# Side-chain substitutions in a minibinder against an Ensifer HAD family phosphatase

The target was a HAD family phosphatase from Ensifer, possibly a single domain of it.

Target sequence: MPEIGSTNIVLPMKPLGVVFDMDGLLFDTEALYRDAMIQTAAALGHNMPVSLYLDTIGLSAEATRVSLRGRFGDAFDLAQFWERASAQFATMATTELRLKPGVVDLLDLLDGMGLPFAIATSSQHHDVQRNLDRHGLRDRFPTVVAFGDYDHGKPHPAPS

Starting binder sequence: MRVIRFRNRSGREVFVDFPGDDDDEVVDVDSDDDDAALLALLAAFLRALEENGGEPVTVDELKRLAPGTDDEDVEAFLEALRR

All structures and binding outcomes here were predicted by computation, and none was measured.

Round 1. P19Q+L39F+R82E left predicted affinity about level with the starting design, which remained the current lead. In the binder's first helix, F39 gave up leucine's contact with target F20, kept L25 and L106, and reached G102 and V103. Binder Q19 lost target M13, and E82 exchanged a hydrogen bond to target N8 for packing against I9. The pose shifted without a net benefit.

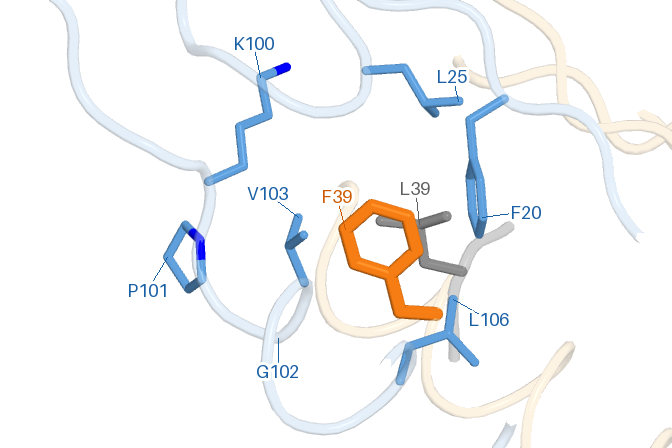
L39F near target F20, L25, V103 and L106, with the old side chain in gray, the new one in orange and target residues in blue. In every panel, a dashed line is a polar contact in that particular model; the discussion ignores those that don't recur across predictions.

Round 2. R12E+E13A+P56I gave a large predicted loss and was dropped. In the current lead, R12 on the binder's second strand formed a salt bridge with target E30, E13 paired its backbone with target D21, and loop residue P56 rested on target I9. The variant had no reliable pose, so its contacts could not be read. Repulsion between binder E12 and target E30 is a plausible contributor.

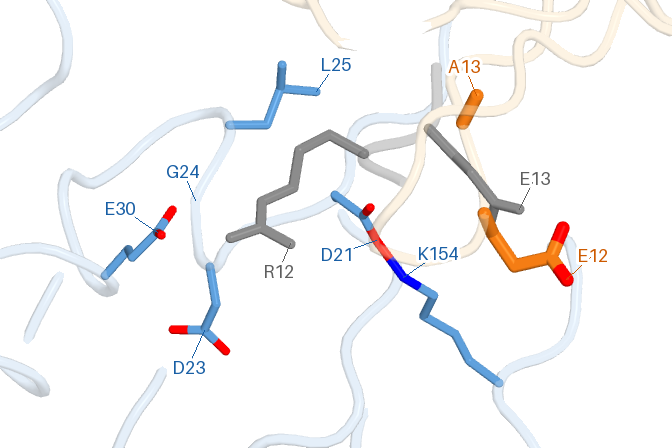
R12E+E13A, with the variant overlaid on the earlier design's pose, near target D21, G24, L25 and E30.

Round 3. D17F+L49S+N52E was computed to be unfavorable and was discarded. On the second strand, F17 kept the backbone bonds to target L16 and G17, but traded aspartate's hydrogen bond to H156 for packing on G17, V19 and P157. The small, polar S49 only grazed target P12 and K14, where leucine had packed, which may explain part of the loss. Binder position 52 made no lasting contact in either form.

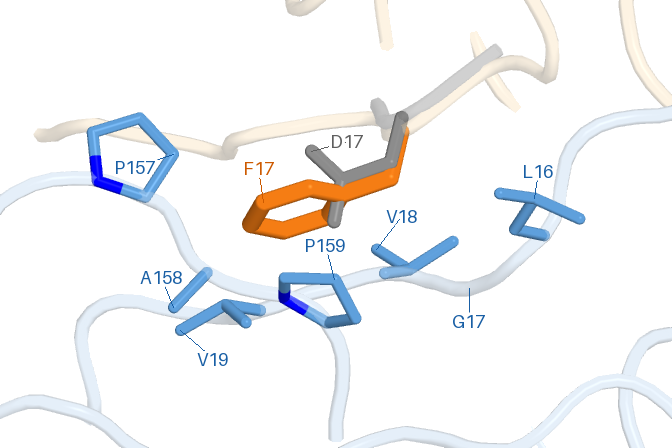
D17F beside target L16, G17, V19 and P157.

Round 4. With R12D+P19V+E50K, predicted affinity decreased, and the current lead stood. Binder D12 lost the salt bridge to target E30 and scarcely reached L25, again suggesting that an acid suits this spot poorly. Binder V19 gained a backbone bond to target K14 and K50 packed on target M113, but the pose shifted and binder V16 and L46 both left target P15.

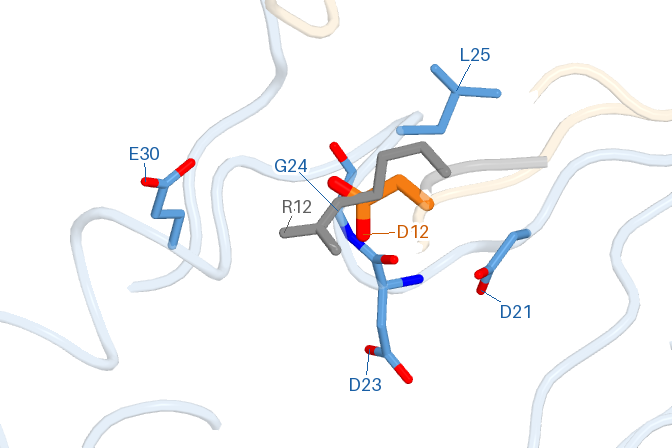
R12D near target G24, L25 and E30.

Round 5. V3N+R12N+L39M+R47D was computed to be roughly neutral and was not adopted. Binder N12 still packed on target G24 and L25 without the E30 salt bridge, so that charge pair appeared dispensable in this combination. Binder M39 reproduced leucine's contacts, N3 added a hydrogen bond to target H156, and D47 largely withdrew from target L109.

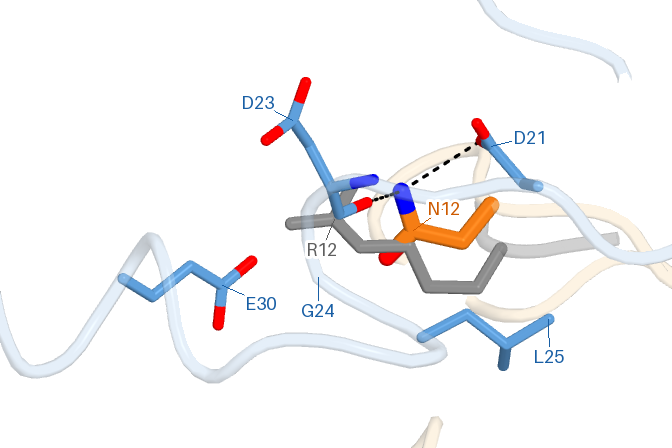
R12N near target G24, L25 and E30.

Round 6. V14I+F15L+L39R+L49V produced a predicted gain and became the current lead. Binder R39 lost leucine's contact with target F20, but hydrogen-bonded to the backbone of L25 and P101 while packing on L25, K100, V103 and L106. Arginine can lay its long stem against nonpolar groups and offer its tip to backbone carbonyls, which may suit this site. Binder I14 kept target F20 and L25, L15 kept V19 but released H156, and V49 packed on M13, K14 and M113. No single substitution could be credited.

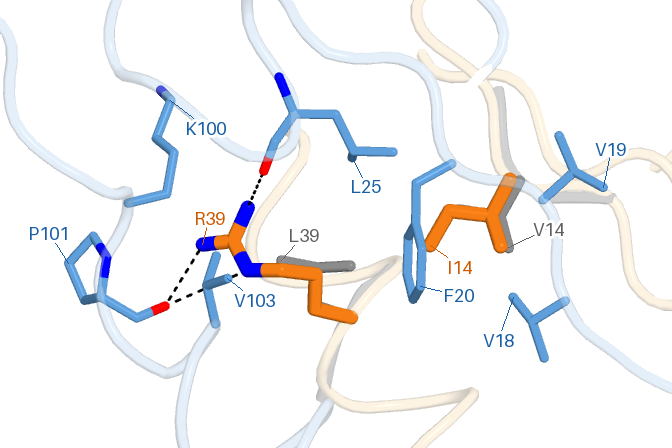
L39R and V14I among target F20, L25, K100, P101 and V103.

Round 7. Predicted affinity increased with L15S+D17L+S31I, and all three were carried into the current lead. Binder L17 replaced a hydrogen bond to target H156 with packing on G17, while S15 gave up side-chain packing on target V19. Both kept their backbone bonds, and I31 made no lasting contact. Binder L42 and F45 gained contacts with target F20 and P15, respectively, so the benefit may have come partly from a better-seated first helix.

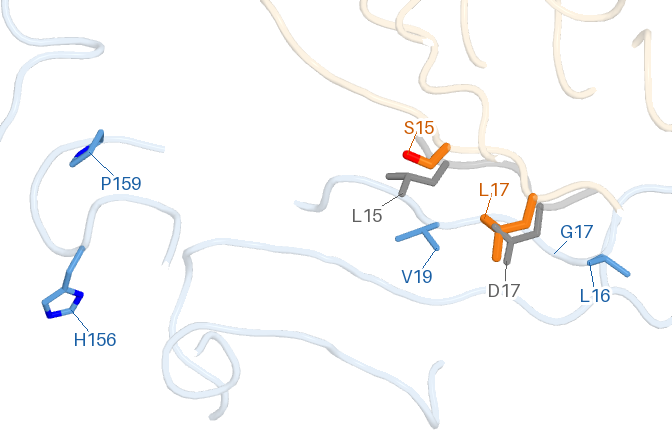
D17L and L15S along target L16, G17 and V19, with H156 also shown.

Round 8. P19F+D35N+E75N+L78V was computed to be strongly unfavorable and was set aside. In the first helix, N35 lost aspartate's salt bridge to target K100, contacting G24 and L25 instead. Binder F19 lost target M13, the shorter V78 lost target V10, and position 75 stayed off the interface. Both the missing charge pair and the thinner packing could have mattered.

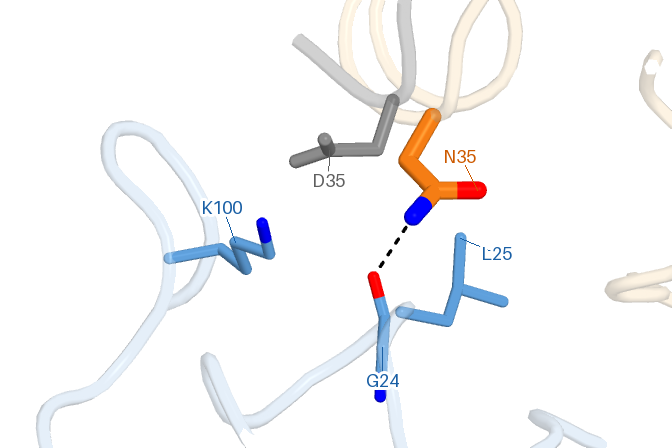
D35N near target G24, L25 and K100.

Round 9. S15F+F18W+D35W+P56E brought a large predicted loss, leaving the current lead in place. Several contacts were added: binder F15 reached target V19 and P157, W18 spread from P15 onto M13 and K14, and E56 hydrogen-bonded to N8. However, W35 lost the salt bridge to target K100, and binder L42 left target F20 and L106. The added bulk may have unseated the helix.

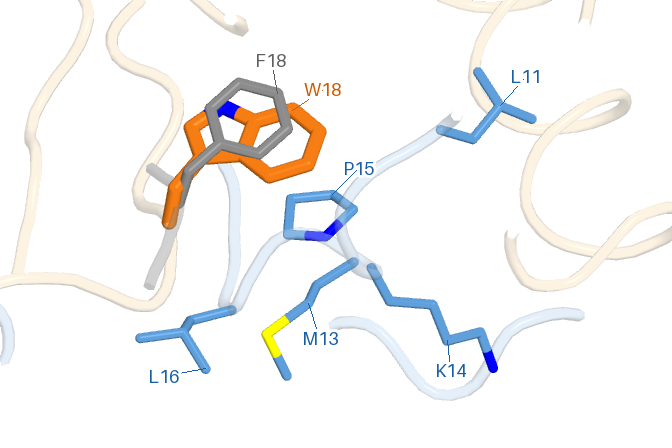
F18W against target M13, K14 and P15.

Round 10. Predicted affinity decreased sharply with R39W+A43W+T58K+E75V, which was not kept. Binder W39 packed broadly on target F20, L25, L26, V103 and L106, but lost arginine's hydrogen bond to P101. One helical turn away, W43 pressed on target D105, L106 and L109, where alanine had hardly touched. Binder K58 and V75 picked up target N8 and I4. The extra contacts did not explain the loss, although two neighboring tryptophans may have crowded the site.

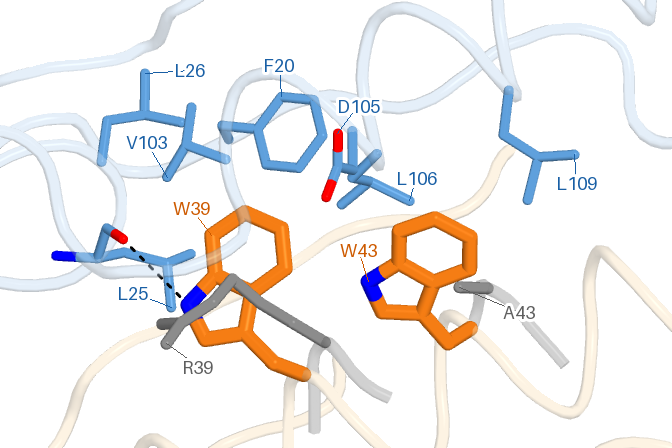
R39W and A43W near target F20, L25, V103, D105, L106 and L109.

Round 11. G11I+L17S+L38I resulted in a predicted loss and was discarded. Binder S17 kept its backbone bonds but lost leucine's packing on target G17, and binder L42 again left target F20. Binder I11 only brushed target D21, as glycine had, and I38 lost a faint contact with target L25. The result was consistent with a role for leucine at 17, though replacing a flexible glycine could also have strained the strand.

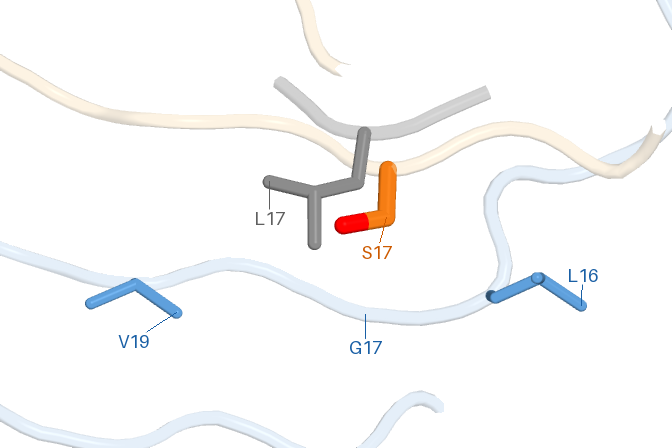
L17S beside target L16, G17 and V19.

Round 12. R12F+S15H+T58V+L81Y was computed to be highly unfavorable, so the current lead stayed. Binder F12 packed on target D23, G24, L25 and E30, placing a nonpolar ring beside acids that it could not pair with. Binder H15 kept only the backbone bond, V58 met target N8, and Y81 in the third helix moved from target V10 to I9 and L11. Binder L42, F45 and V49 each lost a contact, suggesting a loosened first helix.

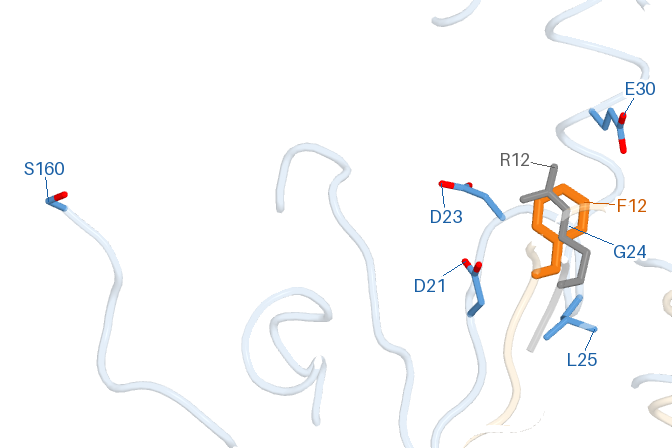
R12F among target D23, G24, L25 and E30.

Round 13. E13F+V16I+A43E made little difference to predicted affinity and was not retained. Binder F13 preserved the backbone pairing with target D21, removing the nearby like charge but also losing an additional hydrogen bond, effects that may have offset each other. Binder I16 packed on target P15 as valine had, and E43 remained at the fringe of target L106 and L109.

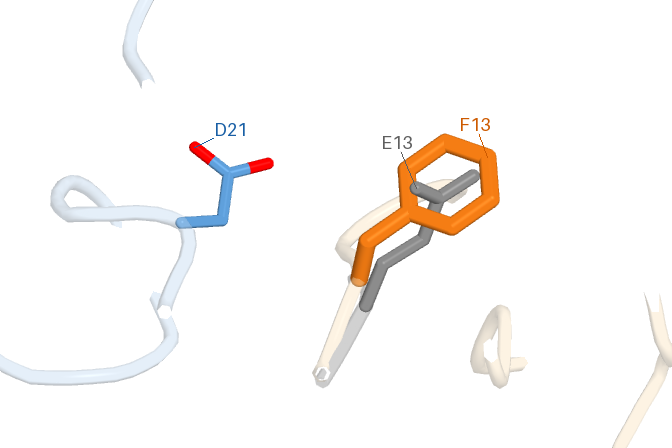
E13F beside target D21.

Round 14. For E13K+L17Y+A43P+L46A, the predicted loss was large, and none was kept. Binder K13 gained a salt bridge with target D21, and Y17 reached target V19. However, A46 abandoned leucine's contacts with the hydrophobic target residues L109, L110 and M113, and P43 put a helix-disrupting residue within the first helix. The pose shifted, and binder R12, R39 and L42 all lost interactions. Damage to the helix probably outweighed the new charge pair.

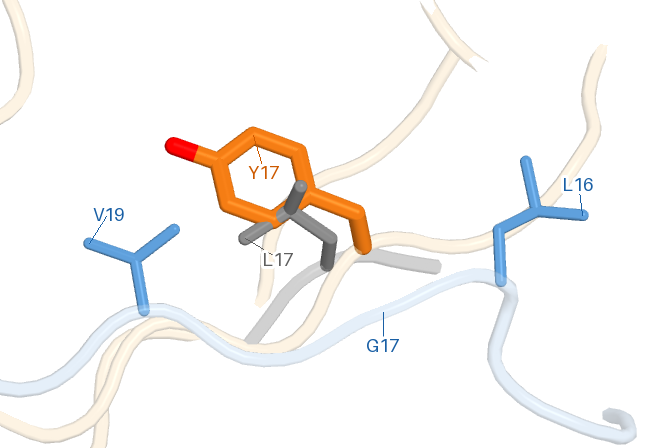
L17Y beside target L16, G17 and V19.

Round 15. Predicted affinity was essentially unchanged by R12H+T58H+L81F, and the current lead was retained. Binder H12 replaced the salt bridge with hydrogen bonds to target E30 and the G24 backbone, suggesting that a polar side chain could stand in for arginine. Binder F81 traded target V10 for I9 and P12, while H58 made no stable contact.

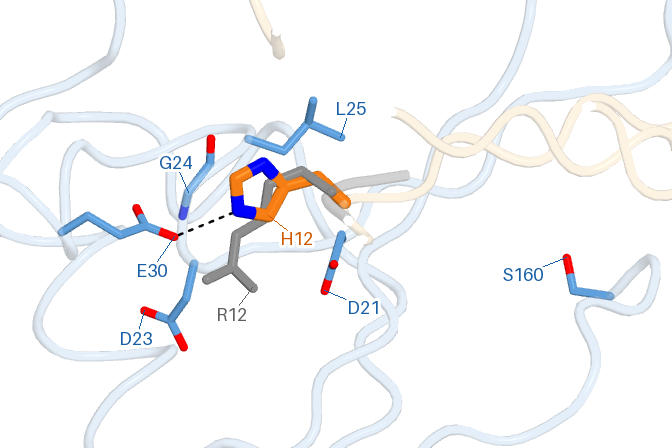
R12H near target G24, L25 and E30.

Round 16. L42F+E55P+L81S caused a steep decrease in predicted affinity and was dropped. Binder F42 kept target V18 and L106 but lost F20, perhaps because the rigid ring fitted less well than leucine. Binder S81 lost leucine's packing on target V10, and P55 remained peripheral. Binder F45 and V49 also left target P15 and K14, respectively.

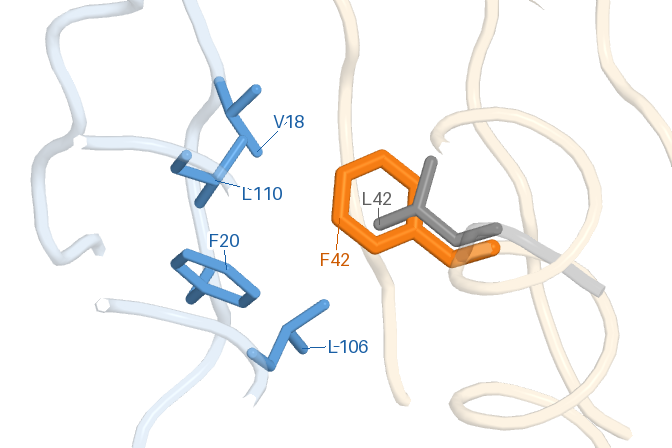
L42F among target V18, F20, L106 and L110.

The best design overall came from round 7 and carried V14I+F15S+D17L+S31I+L39R+L49V relative to the start. Its predicted gain over the starting design was large, and its interface was modelled with confidence.

Final binder sequence: MRVIRFRNRSGREISVLFPGDDDDEVVDVDIDDDDAALRALLAAFLRAVEENGGEPVTVDELKRLAPGTDDEDVEAFLEALRR

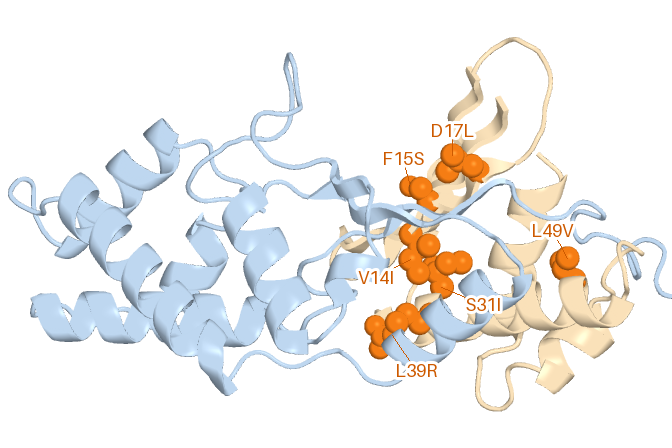
The final complex, with the target in pale blue, the binder in pale orange and side chains that differ from the start as orange spheres.

Because every round combined substitutions, the preferences at individual positions are inferences. The predictions favor a binder strand that pairs through its backbone at positions 13, 15 and 17 with target D21, V19 and L16 to G17. Along that strand, they favor nonpolar residues at 14, against target F20 and L25, and at 16 and 18, against P15. Serine suffices at 15, and leucine looks best suited to 17. Position 12 appears to need a polar, non-acidic side chain near target E30, such as arginine, histidine or asparagine.

On the binder's first helix, the predictions favor D35 paired with target K100, and R39 bonded to the backbone of target L25 and P101. They also favor leucines at 42 and 46, covering the hydrophobic surface of target V18, F20, L106, L109, L110 and M113, with an aliphatic residue at 49. In the third helix, nonpolar side chains such as L78 and L81 cover target I9 and V10.

The predictions argue against an acid or phenylalanine at 12, removing the charge at 35, shrinking 46, 78 or 81, and placing proline within the first helix. Large rings at 17, 42 and 43, and tryptophan at 39, appeared only in variants with predicted losses, even where they touched more of the target.